# Nanobody edits against the iron-sulfur cluster protein ErpA

The target is the iron-sulfur cluster insertion protein ErpA from Acetoanaerobium, possibly one domain of it.

Target sequence: MSITVDKKASDELKSILSEKNINTDTLRIFLSGMGSSGPMFNLAQDEAKDSDLKVEFEGLNFVVDKTLVSQYDGFEVLYVEQGDMGGVYVQALNVGESSGCSSCSGCS

Starting nanobody, with residues counted sequentially: QVQLVESGGGLVQAGGSLRLSCAASGFTIEGRAIAWYRQAPGKEREWVAAIGAILDGTKYADSVKGRFTISRDNAKNTVYLQMNSLKPEDTAVYYCYVNRPSSYWGQGTQVTVSA

In silico complex, binder last:
Amino acid sequence: MSITVDKKASDELKSILSEKNINTDTLRIFLSGMGSSGPMFNLAQDEAKDSDLKVEFEGLNFVVDKTLVSQYDGFEVLYVEQGDMGGVYVQALNVGESSGCSSCSGCS
Amino acid sequence: QVQLVESGGGLVQAGGSLRLSCAASGFTIEGRAIAWYRQAPGKEREWVAAIGAILDGTKYADSVKGRFTISRDNAKNTVYLQMNSLKPEDTAVYYCYVNRPSSYWGQGTQVTVSA
Repeated sequence: MSITVDKKASDELKSILSEKNINTDTLRIFLSGMGSSGPMFNLAQDEAKDSDLKVEFEGLNFVVDKTLVSQYDGFEVLYVEQGDMGGVYVQALNVGESSGCSSCSGCS
Repeated sequence: QVQLVESGGGLVQAGGSLRLSCAASGFTIEGRAIAWYRQAPGKEREWVAAIGAILDGTKYADSVKGRFTISRDNAKNTVYLQMNSLKPEDTAVYYCYVNRPSSYWGQGTQVTVSA
């Protein structure tokens, strides 16, 4: 139960950081809000803390509070192809921050 | 009800600038990818720019790179397209678009660039 990072997502994140002149290699996964389909997660630049789980992937460090990992059983940083709207997304493993599900009565 | 409303279009001389706005209602734009498309008369709709859900990453079509800038203001629930150095070939109806959780298009705003 950890953070899983897709290679294409990592490459896209590096591109985004470069364009924005962000000189950190550490990104925090955090709960950004609650949507109609469940929790929404995002990334922000931050420094690792003692309370974090930290995973390094190809020069980037991904951190997330261990309590959040316990609550959601882990996270995926994915690149999702959606035509011209493709991009990086962060999903929890447990609660089905599922991109395709507007109602969860029939999903899973 | 989900709604996207574009505004800010108009007639402008070549070399001029316009800023388009896309106001969202019925959902929050924060944490969602939003894109601009355009359709010139007699042509297929083409992608122009997108702002991503994560770190507000931006992408641009080659034809507009360096001239157009997409941005978002989460407090106003609005996405912007700043268009600089406009050319007659930029003349089109400009649409904003969201595809999560469902696909939805705005009504479009006309941009006309005269030579």

No measured binding enters these pages: structures and effects alike are computed predictions.

1. The first mutant carries L55F + G57R + N99W. In the starting nanobody, L55 in CDR2 rests on the target's helix residues I16 and L17, and nearby G57 makes only slight contact with I16 and K20. In CDR3, N99 hydrogen-bonds to the target's Q82 and touches M85. Is predicted binding up, down or flat after these edits? Up, and this mutant becomes the current lead. F55 now also reaches the target's I22, L27 and A44, R57 forms salt bridges with E12 and E19, and W99 covers V80, E81, Q82, M85 and G86. Added greasy surface and a positive charge facing two acids probably help, but the three edits came together and cannot be ranked.

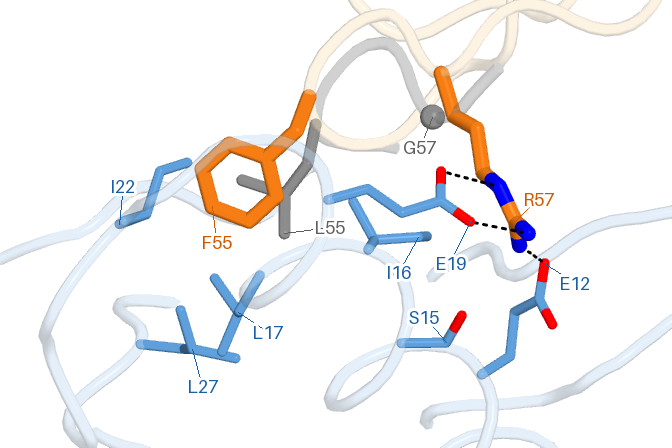
Close-up of L55F and G57R, with the old side chains in gray, the new ones in orange and target residues including E12, I16, L17 and E19 in blue. Each close-up shows one of several predicted models, with close polar atoms joined by dashes; some don't hold up in repeat predictions, and the text doesn't count them.

2. Next is A53N, also in CDR2. A53 offers the target only a hydrogen bond from its own backbone to N42. Compare the A53N mutant with the current lead: which is predicted to bind the target more tightly? The A53N mutant, which takes over as lead. The backbone bond to N42 remains, while the N53 side chain hydrogen-bonds to the backbone of the target's V88 and touches Y89. A polar side chain that finds a polar partner is a likely reason for the gain.

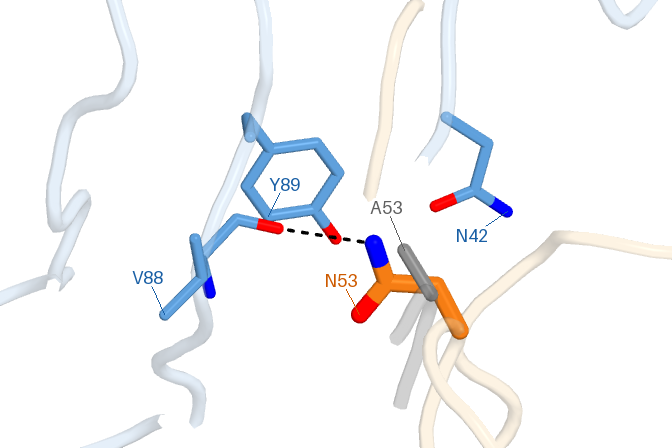
Close-up of A53N beside the target's N42, V88 and Y89.

3. The edit G52Y changes a CDR2 glycine that has no steady contact with the target. Does it impair the predicted binding? No, it improves it, and the Y52 mutant is the new lead. Y52 lies against the target's strand residues M85, G86 and G87 and hydrogen-bonds to the backbone of G86. The side-chain contacts that N53 had made with V88 and Y89 disappear, so the gain is a net one. A tyrosine probably suits this spot because its ring can cover the surface while its hydroxyl stays polar.

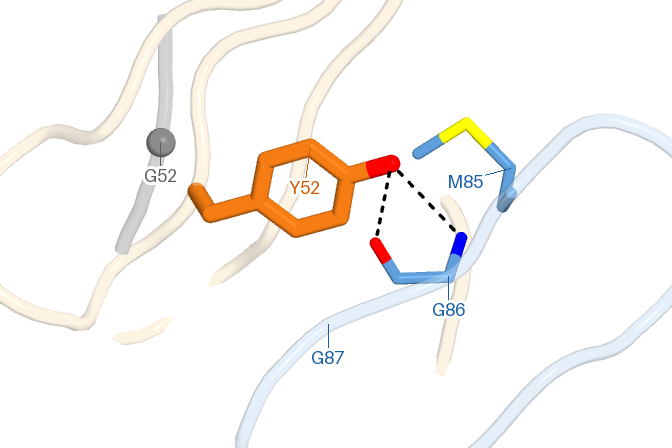
Close-up of G52Y beside the target's M85, G86 and G87.

4. In CDR1, G31 also lacks a steady contact with the target, and the edit is G31N. Suppose you are tempted to drop this mutant from the panel: would you miss a better predicted binder? Yes, keep it; it is expected to bind better, and it becomes the current lead. N31 hydrogen-bonds to the target's S32, to both its side chain and its backbone, and also touches M40. A small polar side chain meeting a serine plausibly accounts for the improvement.

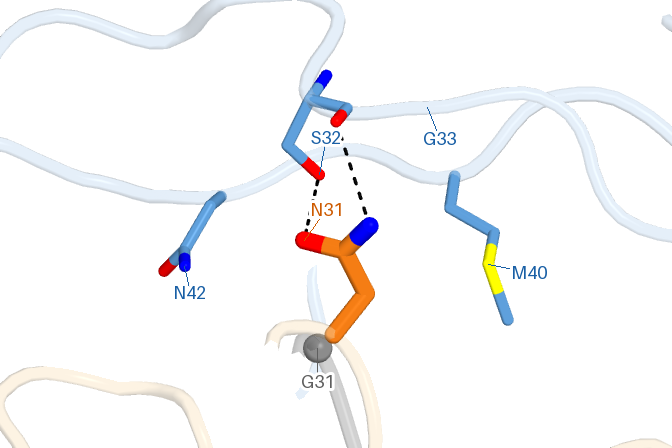
Close-up of G31N beside target residues including S32 and M40.

5. Three edits arrive together: A50M + R57D + R100W. In the current lead, A50 in CDR2 touches the target's M85. R57 bridges to E12 and E19, hydrogen-bonds to S15 and lies on I16, while R100 in CDR3 rests on V80 and Y89. Does this mutant lose or gain predicted affinity relative to the lead? It loses affinity, by a large margin, and the lead stays. The modelled complex is too uncertain to read any new contacts from it. Putting a negative charge at 57, opposite two acids, may well contribute, but nothing here separates the three edits.

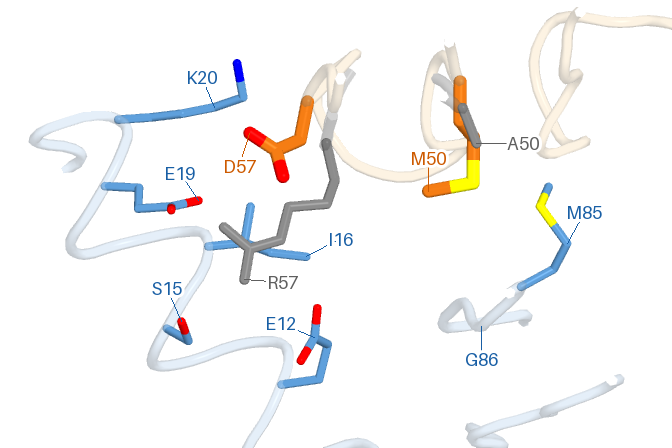
Close-up of A50M and R57D near target residues including E12, E19 and M85.

6. F55 now sits among the target's I16, L17, K20, I22, L27, L43 and A44, and its backbone hydrogen-bonds to K20. The edit is F55W. Is this mutant likely to gain or lose affinity for the target? Likely to lose it, according to the prediction, so the lead is unchanged. W55 keeps much of the greasy contact, adds L13 and hydrogen-bonds to the backbone of L43, but it no longer reaches I22 or A44. The larger ring system may simply fit this site less well.

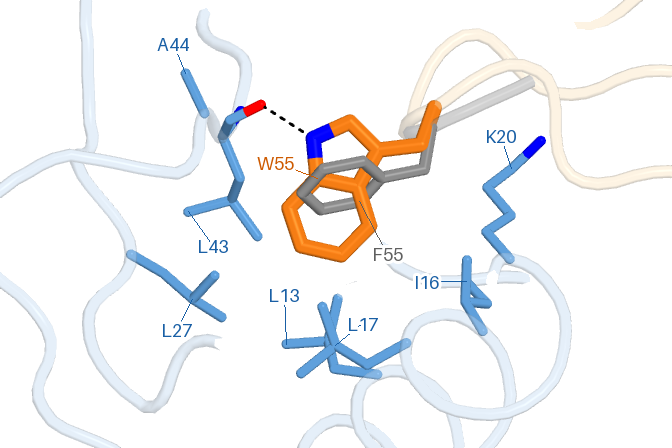
Close-up of F55W among target residues including I16, L17, K20 and L43.

7. The next mutant combines A35G + R57G + S102D. A35 in CDR1 touches the target's M85, R57 holds its salt bridges with E12 and E19, and S102 in CDR3 only grazes S37. Up, down or flat: where does predicted binding go? Down, and the lead is retained. D102 does gain hydrogen bonds to the target's S36 and S37, but G57 has no side chain to meet the acids, and G35 scarcely reaches M85. Losing the charge pairing is a plausible cause, though the edits were not tested apart.

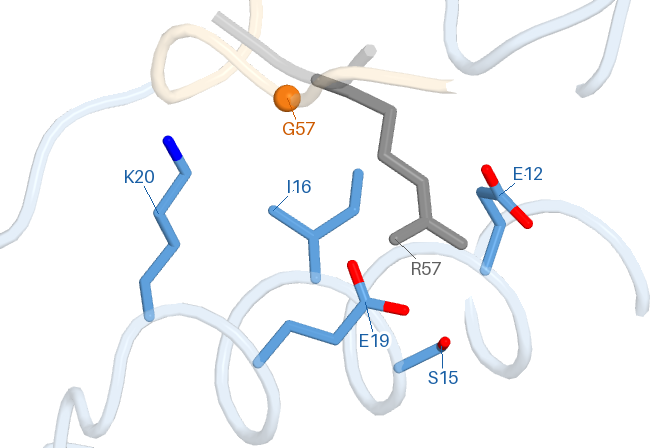
Close-up of R57G beside target residues including E12, S15, I16 and E19.

8. Y97 in CDR3 makes light contact with the target's M85, and the edit is Y97V. Which has the tighter predicted binding, this mutant or the current lead? The lead does, so it stays. V97 has no steady contact with the target. Elsewhere in the binder, Y37 loses its hydrogen bond to D84 and W99 loses its own to Q82. Swapping an aromatic ring for a small side chain may disturb these neighbours as well as the contact itself.

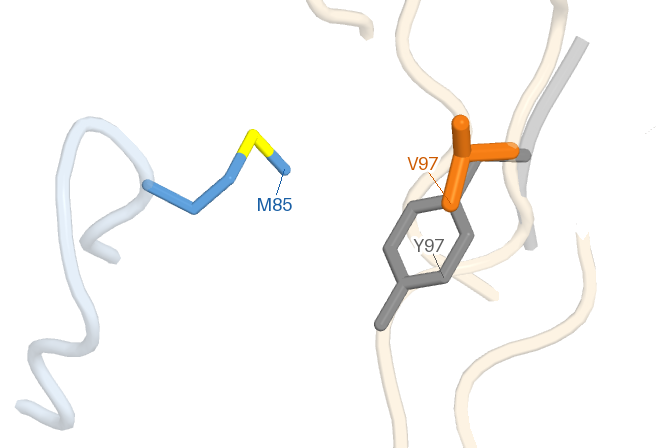
Close-up of Y97V beside the target's M85.

9. In CDR2, I54 lies against the target's N42, L43 and V88. Does the edit I54F impair predicted binding? Yes, severely, and the lead stands. Yet F54 keeps all three contacts and adds Y89 and V90, so the contacts do not explain the drop. One possibility is that the larger side chain is poorly accommodated here.

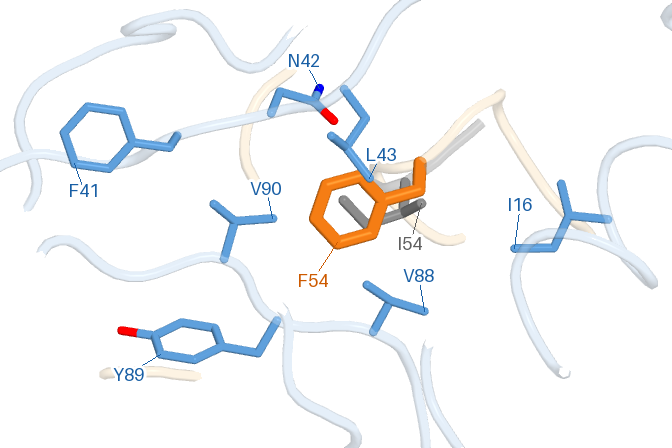
Close-up of I54F beside target residues including N42, L43, V88 and Y89.

10. Position 97 returns with Y97F, which removes only the hydroxyl from a tyrosine that lightly touches the target's M85. Would dropping this mutant mean missing a better predicted binder? No; it is expected to bind about the same, and the lead is kept. F97 makes the same light contact. The hydroxyl had no partner on the target, which fits the lack of change.

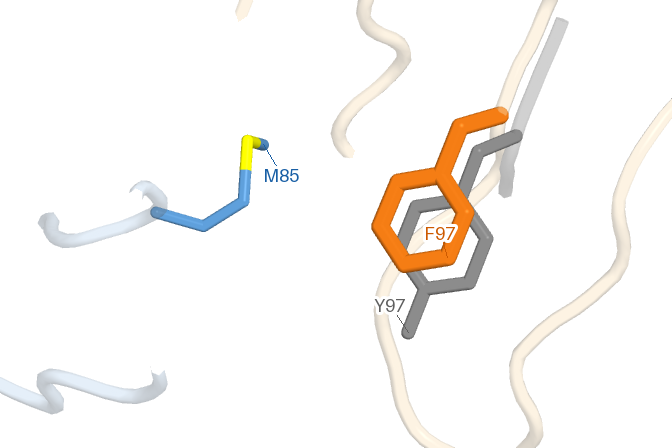
Close-up of Y97F beside the target's M85.

11. The edit F55K puts a charged side chain where F55 meets the target's I16, L17, I22, L27, L43 and A44, close to K20. Does the mutant gain or lose predicted affinity relative to the current lead? It loses a great deal, and the lead remains. The model gives no reliable placement for K55. A positive charge among greasy residues and near the target's own lysine is a likely problem.

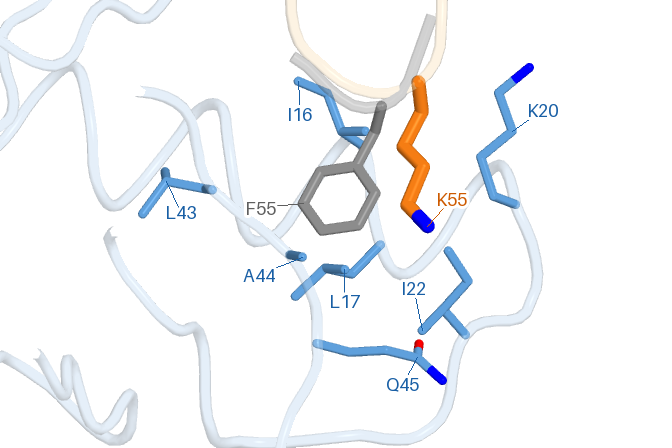
Close-up of F55K near target residues including I16, L17, K20 and L43.

12. Now R32Y + A33W + I54V. In CDR1, R32 touches the target's M40 and A33 only grazes M85; in CDR2, I54 contacts N42, L43 and V88. Is this mutant likely to gain or lose affinity? Likely to gain, by prediction, and it becomes the current lead. W33 spreads over the target's V80, M85, G86, G87 and Y89. Y32 still meets M40, while V54 keeps L43 and V88 but gives up N42. The broad aromatic surface of W33 is the most visible addition, though the trial does not isolate it.

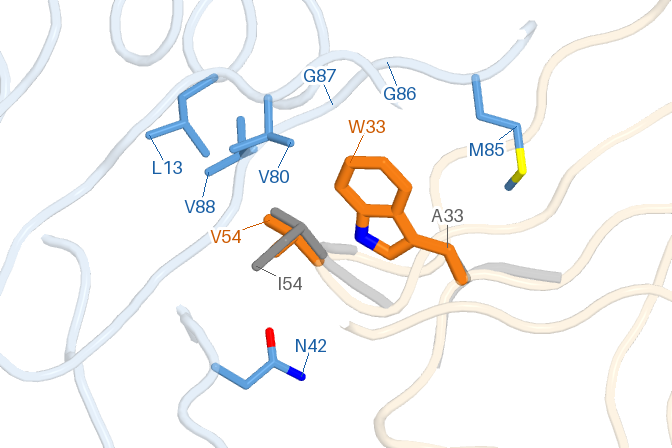
Close-up of A33W and I54V beside target residues including V80, M85, G87 and V88.

13. I34 in CDR1 has no steady contact with the target, and the edit is I34V. Is predicted binding up, down or flat? Up, so this mutant is the new lead. V34 makes only a marginal contact with the target's M85, too little to explain the gain. The cause may lie within the binder itself, but the contacts cannot show it.

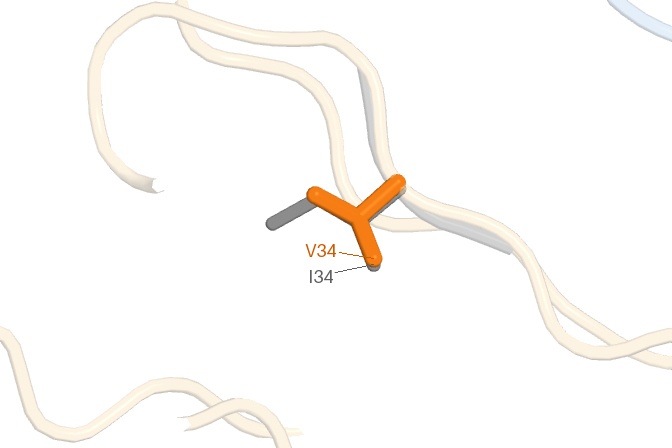
Close-up of I34V, where no target residue is close enough to be drawn.

14. W33 covers the target's V80, M85, G86, G87 and Y89, and the edit is W33N. Compare this mutant with the current lead: which is predicted to bind more tightly? The lead, by a wide margin, and it stays. N33 has no steady contact with the target. Y37 and W47 pick up M85, and Y97 gains a hydrogen bond to Q82, but these do not make up the loss. A small polar side chain cannot replace the tryptophan's greasy surface.

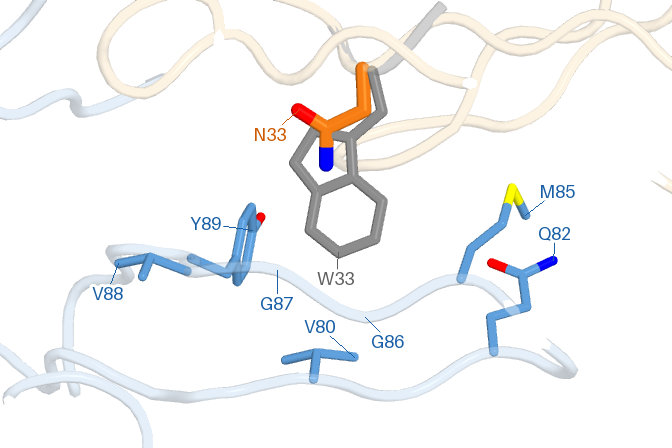
Close-up of W33N beside target residues including V80, M85, G86 and Y89.

15. The same tryptophan is then replaced by a smaller ring, W33H. Is predicted binding impaired? Yes, again heavily, and the lead holds. H33 hydrogen-bonds to the backbone of the target's V88, but the wide contact of W33 is gone. One polar bond probably does not repay so much lost greasy surface.

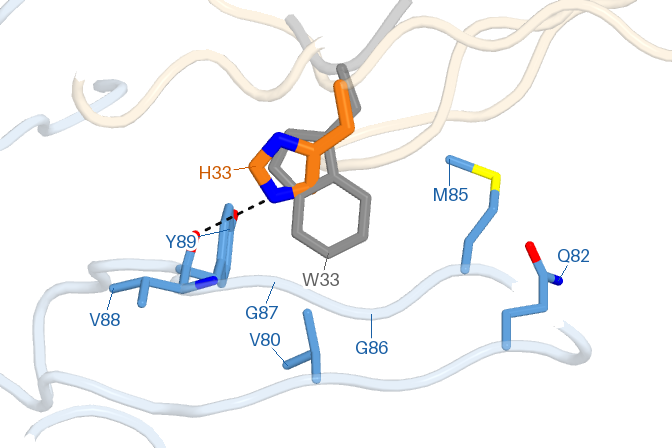
Close-up of W33H beside target residues including V80, M85, V88 and Y89.

16. F55 now touches the target's L13 as well as I16, L17, K20, I22, L27, L43 and A44. The edit F55L restores the starting residue at this position. Should it be dropped from a panel seeking better predicted binders? Yes; it is expected to bind about the same, so the lead is kept. L55 contacts only I16 and L17, yet the shorter list brings no clear penalty. Either greasy side chain seems to serve.

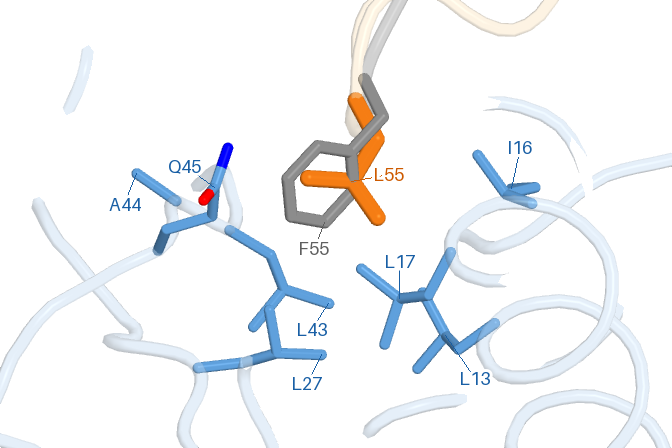
Close-up of F55L among target residues including L13, I16, L17 and L43.

17. The last mutant carries Y32V + F55V + R100G. Y32 touches the target's M40, F55 fills its greasy site, and R100 contacts M40 and Y89 while hydrogen-bonding to the backbones of F41 and V90. Relative to the current lead, does predicted affinity rise or fall? It falls sharply, and the lead is unchanged. No dependable contacts can be read from the model. All three edits shrink a side chain that touches the target, which may be the common fault, but their shares cannot be told apart.

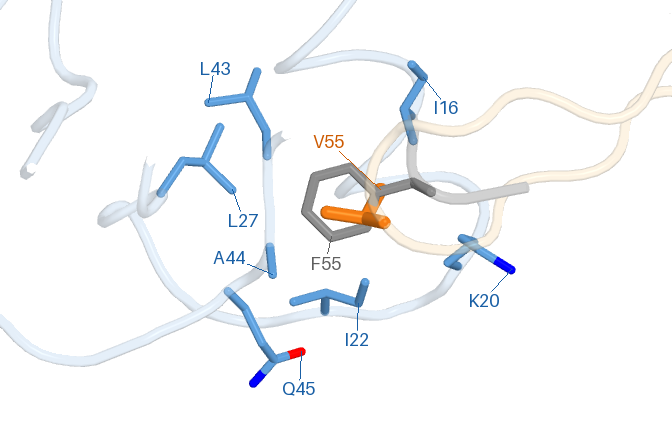
Close-up of F55V near target residues including I16, K20, L27 and L43.

The best design overall is therefore the I34V mutant from trial 13, predicted to bind far better than the starting nanobody.

Final nanobody: QVQLVESGGGLVQAGGSLRLSCAASGFTIENYWVAWYRQAPGKEREWVAAIYNVFDRTKYADSVKGRFTISRDNAKNTVYLQMNSLKPEDTAVYYCYVWRPSSYWGQGTQVTVSA

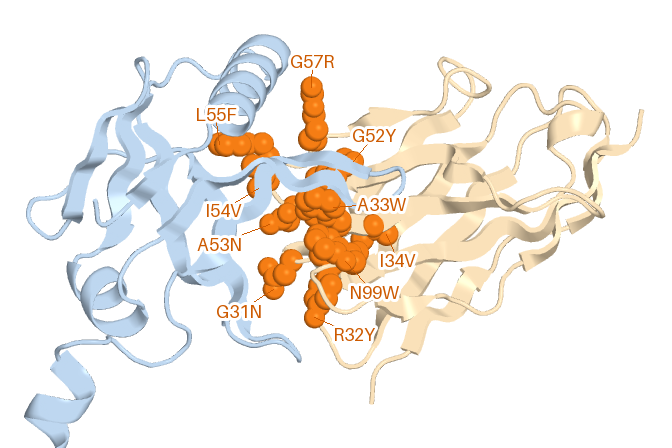
The whole final complex, with the target in pale blue, the binder in pale orange and the side chains that differ from the start as orange spheres.

What does this target want from a binder? The predictions favor a broad aromatic group at 33 over the target's strand residues M85 to Y89: both smaller, more polar replacements of W33 cost heavily. Y52 adds to the same patch, and position 97 favors an aromatic ring, with or without a hydroxyl.

Against the target's helix, position 55 favors a greasy side chain of moderate size. Phenylalanine and leucine look equivalent, tryptophan is worse and lysine much worse; valine failed only in company. Beside it, R57 suits the acids E12 and E19, and both mutants that removed it declined, though always alongside other edits. K59, never varied, also bridges to E12.

At the edges, a small polar residue at 31 suits the target's S32, and asparagine at 53 is favored over alanine. Position 54 does not favor phenylalanine, while valine there is supported only as part of a group. The gains that came with W99, and the value of R100, likewise rest on combined edits. Above all, the predictions advise against placing a positive charge in the greasy site at 55, or giving up the aromatic cover at 33.